The target is a DUF6247 family protein from Streptomyces.

Target sequence: MVAHAAGSDSAVPSMPERTPKAMRAAIAEDAPHLLSDFDAHWKRAIGDTYDVGPVSAFLARWWCEFGIARDPELDAHVTELQHRAAEATDIAEAKALLDEVAKIRYSMRDLEPGE

Starting nanobody, numbered sequentially rather than by an antibody scheme: EVQLVESGGGLVQPGGSLRLSCAASGRTVLIKTVGWFRQAPGQEREFVALIRWYGGDTDYSDSAKGRFTISRDNAKNTVYLQMNSLKPEDTGVYFCAARLERRREFDYWGQGTQVTVSS

Here is the predicted structure of the unmutated complex.
């Protein structure tokens, strides 16, 4: 089977190892628009506190953010859902759209290094 | 691993409608595209329709355009094929298939569901 799958999905960068160093390298290379927020969060949560306790939660968050950001089509879809939610006048519609975003973000936890 | 299960096939008169379902399970986060294919006895399996898992972009074979609609339930891991204005030449076994990220081929296939269109 050719053509319909061609062009878009073969270029999606793989997920890095689950370490702060590897995550930062992947973000810098493949989703650089996240880098300043990543570094600020690291500084606030770990760097300034001298506490490594939050590292697991830090990685879990940025894993999911990178899982979306590395994939332009998925990122555009999430962005569209968020914009529609912000514009919705019906509270139930806005909630349903944001619930879908949350479900997508949460599903990124299922990605593994190399995927 | 991804598992796909089709349902909704059956016997219908010409001009009738059926809605096929494809329920995906397993490592569904890896799915990029789901397609429907069909195979009549003695024929090669042919493309019917596809949908991107996120974003919902679709494409159709010439024979399906205007009559069939592929869709995905955003709340579920399920892809549908709404088939309207069915003709006897639509008879066959309908398969759903998934293409995963970093793959060029549809590597995962369901068991198929029989659609029969006859008077």
């Amino acid at each position: 089977m050719v053509a319909h799958a061609a062009g878009s999905d073969s270029a999606v960068p793989s997920m890095p190892e689950r370490t702060p160093k590897a995550m930062r390298a992947a973000i810098a290379e493949d989703a650089p628009h996240l880098l300043s927020d990543f570094d600020a969060h690291w500084k606030r949560a770990i760097g300034d506190t001298y506490d490594v306790g939050p590292v697991s939660a830090f990685l879990a968050r940025w894993w999911c953010e990178f899982g979306i950001a590395r994939d332009p089509e998925l990122d555009a879809h999430v962005t569209e859902l968020q914009h529609r939610a912000a514009e919705a006048t019906d509270i139930a519609e806005a909630k349903a759209l944001l619930d879908e975003v949350a479900k997508i973000r949460y599903s990124m936890r299922d990605l593994e290094p190399g995927e | 691993e991804v598992q796909l299960v089709e349902s909704g096939g059956g016997l219908v008169q010409p001009g009738g409608s059926l809605r096929l379902s494809c329920a995906a399970s397993g490592r569904t986060v890896l799915i990029k595209t789901v397609g429907w294919f069909r195979q009549a006895p003695g024929q090669e399996r042919e493309f019917v329709a596809l949908i991107r898992w996120y974003g919902g972009d679709t494409d159709y074979s010439d024979s399906a355009k205007g009559r069939f609609t592929i869709s995905r339930d955003n709340a579920k891991n399920t892809v549908y094929l709404q088939m309207n204005s069915l003709k006897p030449e639509d008879t066959g076994v309908y398969f759903c298939a998934a293409r995963l990220e970093r793959r060029r081929e549809f590597d995962y296939w369901g068991q198929g569901t029989q659609v029969t269109v006859s008077s």

All structures and outcomes here are computed, not measured, and may not reflect real binding.

## Candidate 1

When L30N + R52N + E105L is modeled, the complex is less stable than with the starting design, the first incumbent. The edits put polar amides in CDR1 and CDR2 and replace a CDR3 acid with leucine. Neither design docks reliably, so contacts cannot explain the difference.

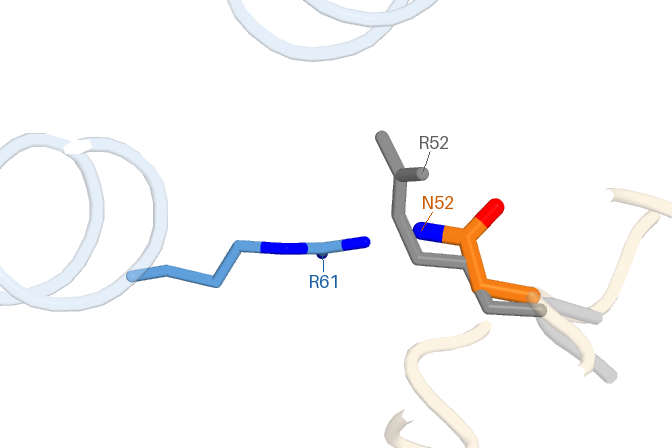
R52N near target Arg61, with the old binder superimposed on the new pose; in all close-ups the old side chain is gray, the new one orange and target residues blue. Each close-up shows one of several predicted models, with close polar atoms joined by dashes; the description keeps to bonds found in a majority of the models.

## Candidate 2

The predicted interface for L50M + D59S + R99K is likely worse than the incumbent's. In CDR2, position 50 becomes more flexible and position 59 loses its charge, while position 99 in CDR3 stays positive. The binder's placement remains uncertain.

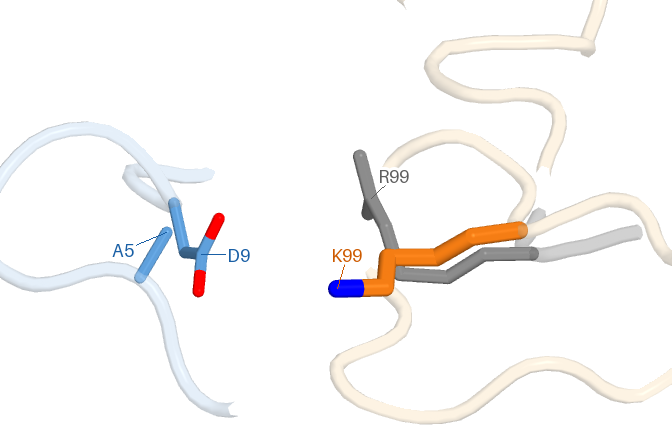
R99K with target Ala5 and Asp9.

## Candidate 3

The L30D variant, set against the incumbent, is a weaker predicted binder. An acid in place of this hydrophobic CDR1 residue would be costly to bury, but without a dependable pose that reason is conjecture.

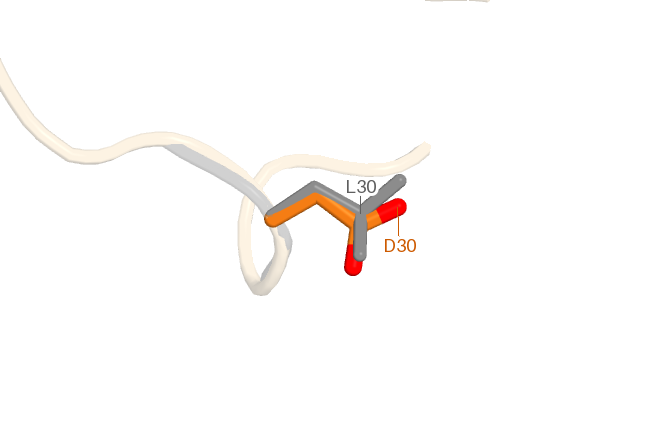
L30D, with the old binder superimposed on the new pose and no target residue close enough to draw.

## Candidate 4

Predicted affinity decreases following L30Q + R102W. CDR1 gains an amide, CDR3 trades a positive charge for a bulky aromatic, and no clear binding mode emerges. All three polar replacements of binder Leu30 so far belong to poorer candidates, though only L30D is tested alone.

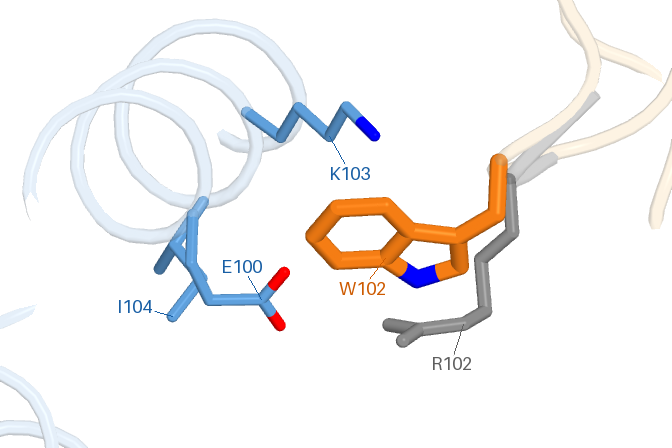
R102W with target Glu100, Lys103 and Ile104, the old binder superimposed on the new pose.

## Candidate 5

Once V29T is introduced, the modeled interaction weakens. Threonine keeps the branched shape of this CDR1 valine but swaps a methyl for a hydroxyl. This hints at a preference for a nonpolar side chain, although the docking is too uncertain to confirm it.

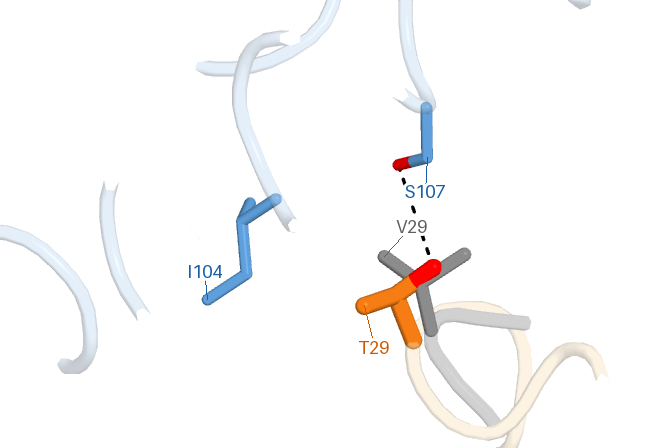
V29T with target Ile104 and Ser107, the old binder superimposed on the new pose.

## Candidate 6

When E101L + R102E + F106L is modeled, the complex is destabilized. Within CDR3, an acid becomes hydrophobic, the neighboring charge is reversed and an aromatic ring is lost. There are no trustworthy contacts from which to assign a cause.

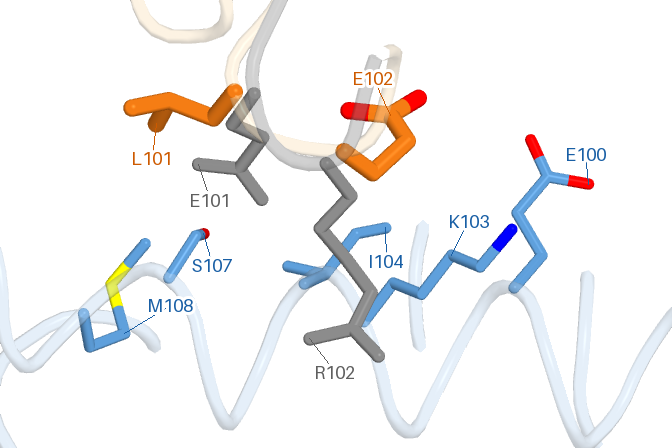
R102E and E101L with target Glu100, Lys103, Ile104, Ser107 and Met108, the old binder superimposed on the new pose.

## Candidate 7

The predicted interface for K32Y is likely worse than the incumbent's. Tyrosine removes a flexible, positively charged side chain from CDR1. The charge may be useful, but the binder still has no settled position in which to identify a partner.

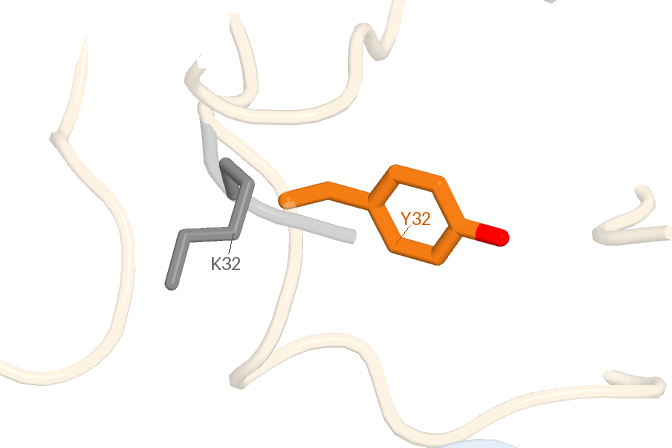
K32Y, with the old binder superimposed on the new pose and no target residue within drawing range.

## Candidate 8

The R27L + G55S + E101L variant is expected to bind more weakly than the incumbent. Leucines replace charged residues in CDR1 and CDR3, and a CDR2 glycine gains a small polar side chain. The pose stays unresolved, leaving the decline unexplained.

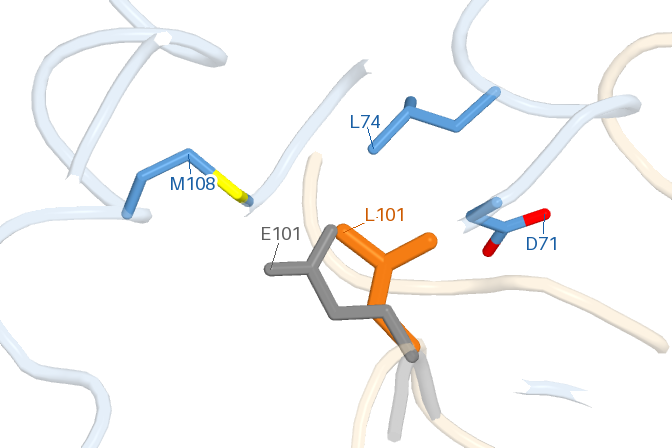
E101L with target Asp71, Leu74 and Met108, the old binder superimposed on the new pose.

## Candidate 9

Predicted affinity is roughly maintained following K32R + D59Q + F106V. CDR1 keeps its positive charge, CDR2 loses an acid and CDR3 loses a ring. A tie between two poorly placed binders says little about these positions, and the starting design remains the incumbent.

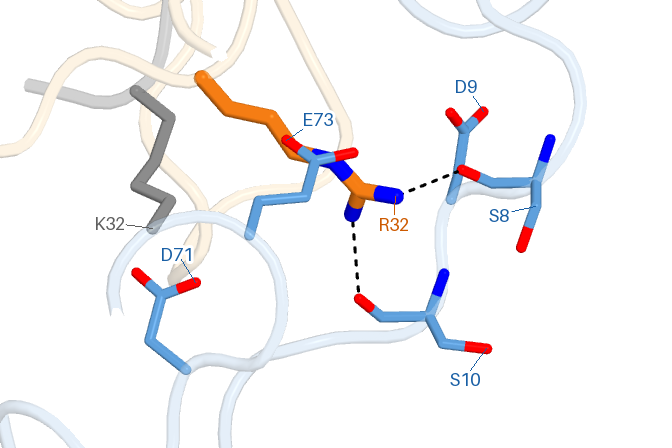
K32R with target Ser8, Asp9, Ser10, Asp71 and Glu73.

## Candidate 10

Once G55V is introduced, the modeled interaction strengthens greatly. The binder now adopts a well-defined pose, with Val55 in CDR2 resting against Glu73 on a target helix. Valine plausibly supplies nonpolar surface that glycine lacks, and may also restrict the loop's flexibility. The serine of candidate 8 would offer little such surface.

In this pose, binder Tyr54 lies against target Glu73, Leu74 and His77, while binder Arg27 reaches target Asp110 and Glu115. G55V is carried forward.

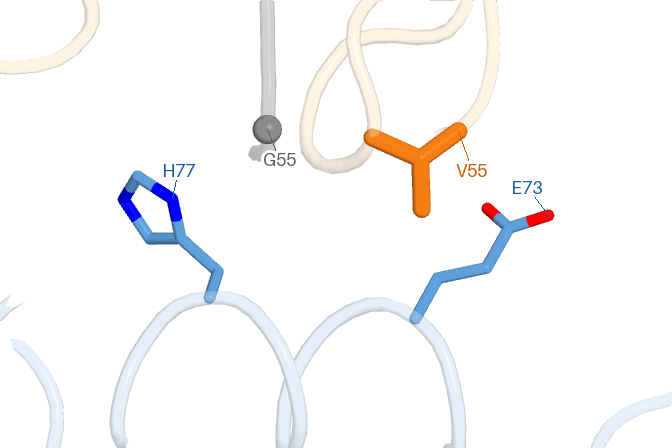
G55V with target Glu73 and His77.

## Candidate 11

When R27Y + Y54F + R104A is modeled, the complex is severely destabilized. The defined pose disappears. In the incumbent, Arg27 of CDR1 hydrogen-bonds to the backbone of target Asp110 and forms a salt bridge with Glu115, which tyrosine cannot do. Phenylalanine preserves the ring at binder position 54 but drops its hydroxyl, and Arg104 in CDR3 only grazes target Ala5, Ala6 and Asp9. The loss of Arg27 is the likeliest cause, though this candidate does not isolate it.

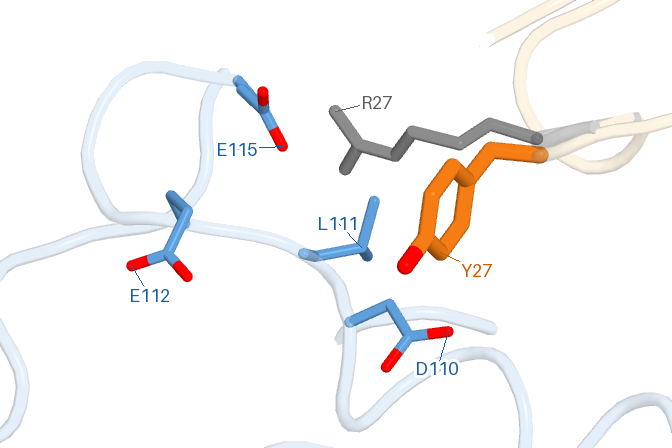
R27Y with target Asp110, Leu111, Glu112 and Glu115, the variant superimposed on the earlier design's pose.

## Candidate 12

The predicted interface for L30F + E105G is likely better than the incumbent's. Binder Leu30 only brushes target Leu111, whereas Phe30 packs against both Met108 and Leu111. The larger ring appears to suit this hydrophobic patch, consistent with the poor showing of polar residues here. Gly105 gives up the glutamate's marginal contact with target Ala3.

Elsewhere, binder Val29 exchanges contact with target Met108 for Ile104, binder Arg102 gains target Val12, and binder Arg99 loses its salt bridge to target Asp9. The two edits cannot be credited separately, and both are kept.

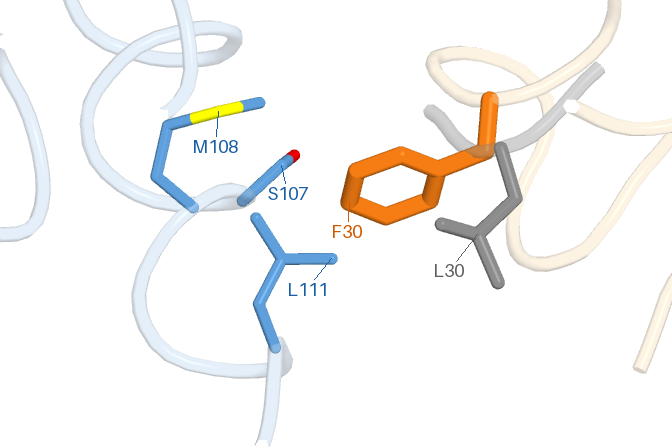
L30F with target Ser107, Met108 and Leu111.

## Candidate 13

The Y54R + R104G variant, set against the incumbent, is a much weaker predicted binder. Binder Tyr54 spans target Glu73, Leu74 and His77, but Arg54 retains only His77, through packing and a hydrogen bond. Gly104 loses a faint contact with target Ala6.

The pose shifts: binder Arg102 moves onto target Glu73, Val55 leaves it, and binder Glu101 parts from target Arg70 and Asp71. A broad ring probably covers this helical surface better than a slender charged chain, although glycine could also loosen CDR3.

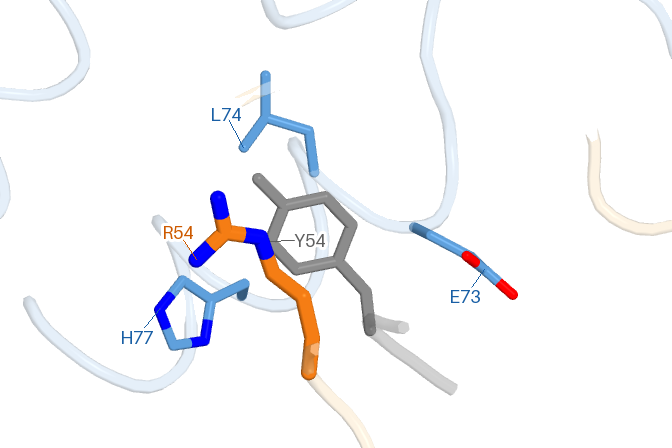
Y54R with target Glu73, Leu74 and His77.

## Candidate 14

Predicted affinity decreases sharply following R27Y alone. The binder can no longer be placed reliably, so this edit is sufficient to produce a collapse like that of candidate 11, and the effects of Y54F and R104A remain unknown. Binder Arg27 appears to be an anchor, its guanidinium group serving both the backbone of target Asp110 and the carboxylate of Glu115. Neither tyrosine nor the leucine tried earlier can fill both roles.

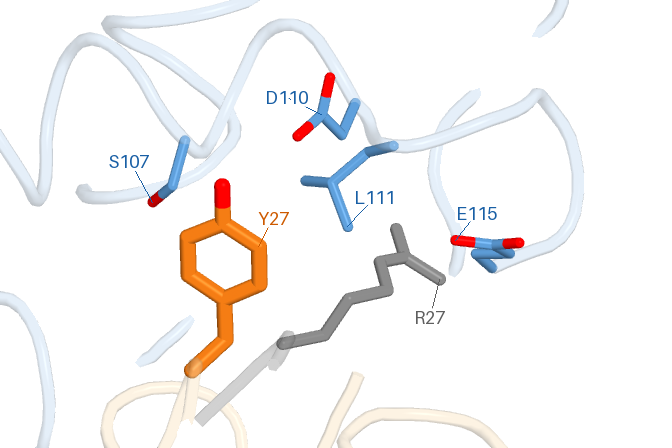
R27Y with target Ser107, Asp110, Leu111 and Glu115.

## Candidate 15

Once F30Y + R52M is introduced, the modeled interaction weakens drastically. No stable pose survives. Tyrosine adds a hydroxyl to the binder ring that sits against target Met108 and Leu111, and methionine removes the salt bridge from Arg52 in CDR2 to target Glu73. Either an awkwardly placed polar group or the missing charge pair could be responsible.

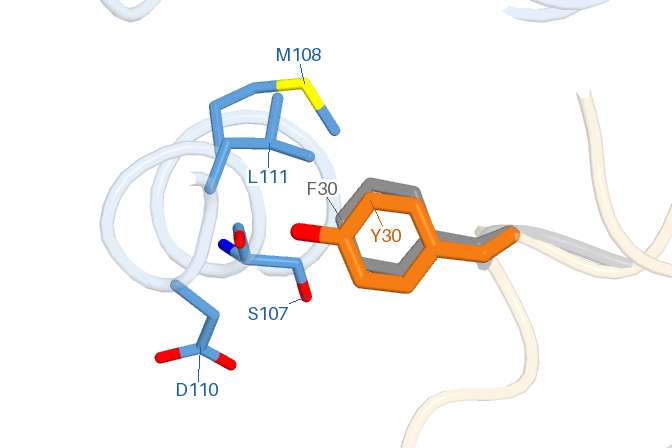
F30Y with target Ser107, Met108, Asp110 and Leu111, the variant superimposed on the earlier design's pose.

## Candidate 16

When V34M + D57L + E101V is modeled, the complex is strongly stabilized. Binder Glu101 forms a salt bridge with target Arg70 but also sits close to the like charge of Asp71. Val101 gives up both and packs against Val12 in the target's N-terminal loop. Positions 34 in CDR1 and 57 in CDR2 make no persistent target contact before or after.

Binder Phe30 gains target Ser107, Leu50 gains Ala5 and Arg102 gains Pro13, while binder Val29 loses target Leu74. Replacing a conflicted charge with hydrophobic packing is a plausible explanation, but indirect effects of the other edits cannot be excluded. Leucine at 101 brought no gain in candidates 6 and 8, so any benefit may depend on valine's size or an established pose. All three edits are carried forward.

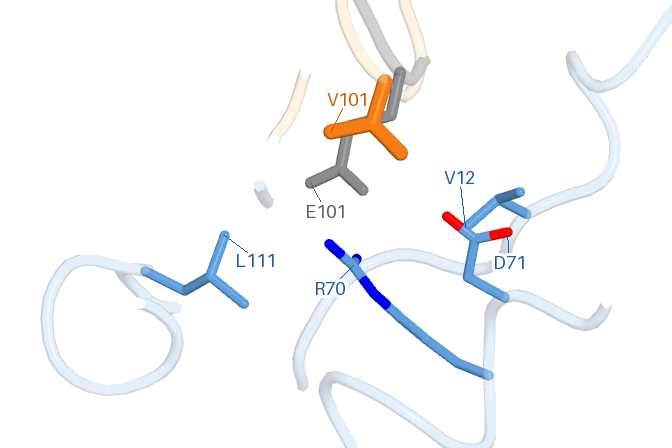
E101V with target Val12, Arg70, Asp71 and Leu111.

## Candidate 17

The predicted interface for V55I is likely about equal to the incumbent's. Isoleucine meets target Glu73 just as valine does, so its extra carbon seems tolerated without adding much. Binder Leu50 trades target Ala6 for His4, and binder Phe30 loses target Ser107. Val55 is retained.

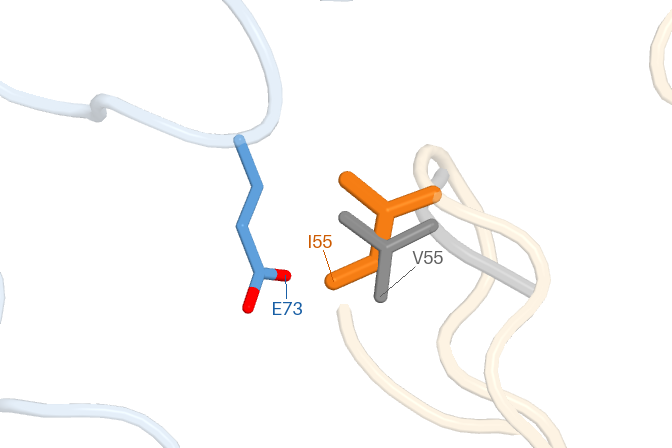
V55I with target Glu73.

## Candidate 18

The F30L + K32R + V101T variant is expected to bind far more weakly than the incumbent. Binder Phe30 covers target Ser107, Met108 and Leu111, whereas leucine only skims Leu111 and Glu115. Lys32 in CDR1 packs against target Asp9 and forms salt bridges with Asp9, Asp71 and Glu73. Arginine keeps only the Asp71 bridge and approaches the positive charge of target Arg70.

Binder Thr101 still contacts target Val12, and Arg102 moves clear of target Arg70. The losses at binder positions 30 and 32 probably dominate, though their shares are unknown. Preserving a charge does not necessarily preserve its network of partners.

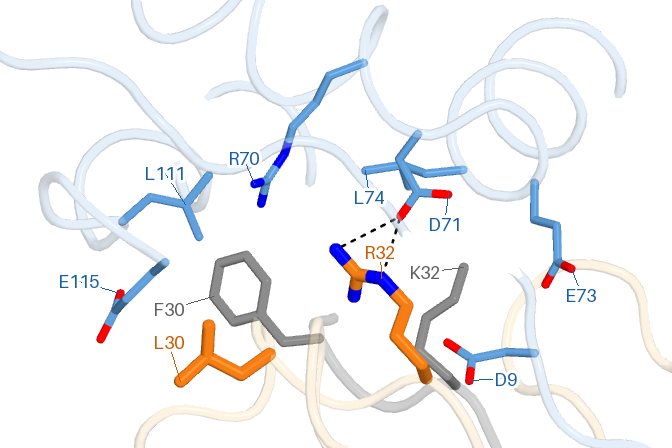
K32R and F30L with target Asp9, Arg70, Asp71, Glu73, Leu74, Leu111 and Glu115.

## Candidate 19

Predicted affinity decreases following L50M + R102Q. Binder Leu50 contacts target Ala5 and Ala6, while methionine keeps only Ala6. Binder Arg102 hydrogen-bonds to the backbone of target Val12 and lies along Val12, Pro13, Ser14 and Glu115, despite the nearby charge of Arg70.

Glutamine avoids that repulsion and adds hydrogen bonds to the Pro13 backbone and Ser14, but packs only against Glu115. Binder Phe47 and Trp109 also pick up target His4 and Val2, respectively. The lost packing apparently outweighs these gains, and neither edit is kept.

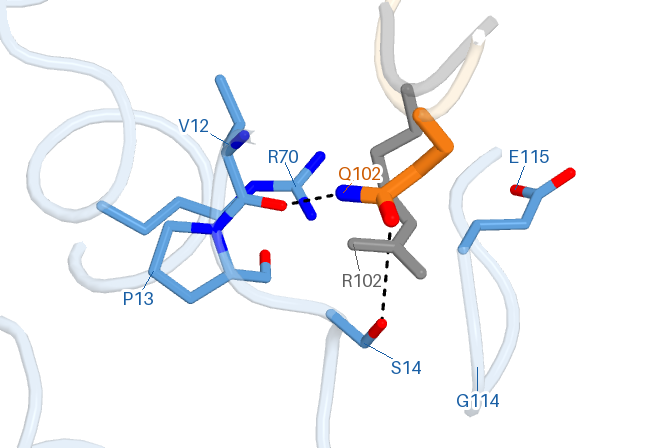
R102Q with target Val12, Pro13, Ser14, Arg70, Gly114 and Glu115.

## Final design

The best design is candidate 16, which carries L30F + V34M + G55V + D57L + E101V + E105G. It has a confidently modeled interface and is predicted to bind far better than the starting nanobody.

Final sequence: EVQLVESGGGLVQPGGSLRLSCAASGRTVFIKTMGWFRQAPGQEREFVALIRWYVGLTDYSDSAKGRFTISRDNAKNTVYLQMNSLKPEDTGVYFCAARLVRRRGFDYWGQGTQVTVSS

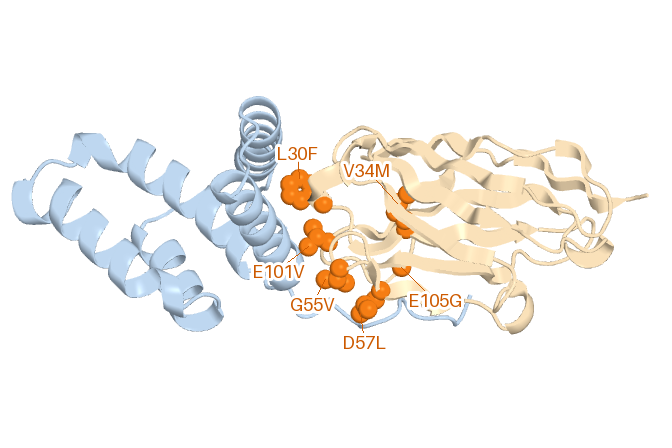
The whole final complex, with the target pale blue, the binder pale orange and side chains that differ from the start shown as orange spheres.

## What the predictions favor

The predictions favor positive side chains matched to the target's acids. Binder Arg27 engages target Glu115 and the Asp110 backbone, Lys32 sits among Asp9, Asp71 and Glu73, and Arg52 pairs with Glu73. Binder Arg99 also bridges to target Asp9 in the final model, although candidate 12 improves while losing that contact.

Rings and compact nonpolar side chains supply most of the packing. Binder Val29 and Phe30 cover target Ile104, Ser107, Met108 and Leu111. Binder Tyr54 spans the helix at target Glu73, Leu74 and His77, with valine or isoleucine at 55 beside it. The target's N-terminal loop meets binder Thr33 and Leu50 at its alanines, Val101 at Val12, and the long side chain of Arg102 from Val12 to Ser14.

The models argue against losing binder Arg27, leaving glycine at 55, or placing polar residues at 29 or 30. With less certainty, because the edits come in groups, they also disfavor leucine at 30, arginine at 32 or 54, a neutral residue at 52, an acid at 101 beside target Asp71, and trading the packing of Arg102 for extra hydrogen bonds.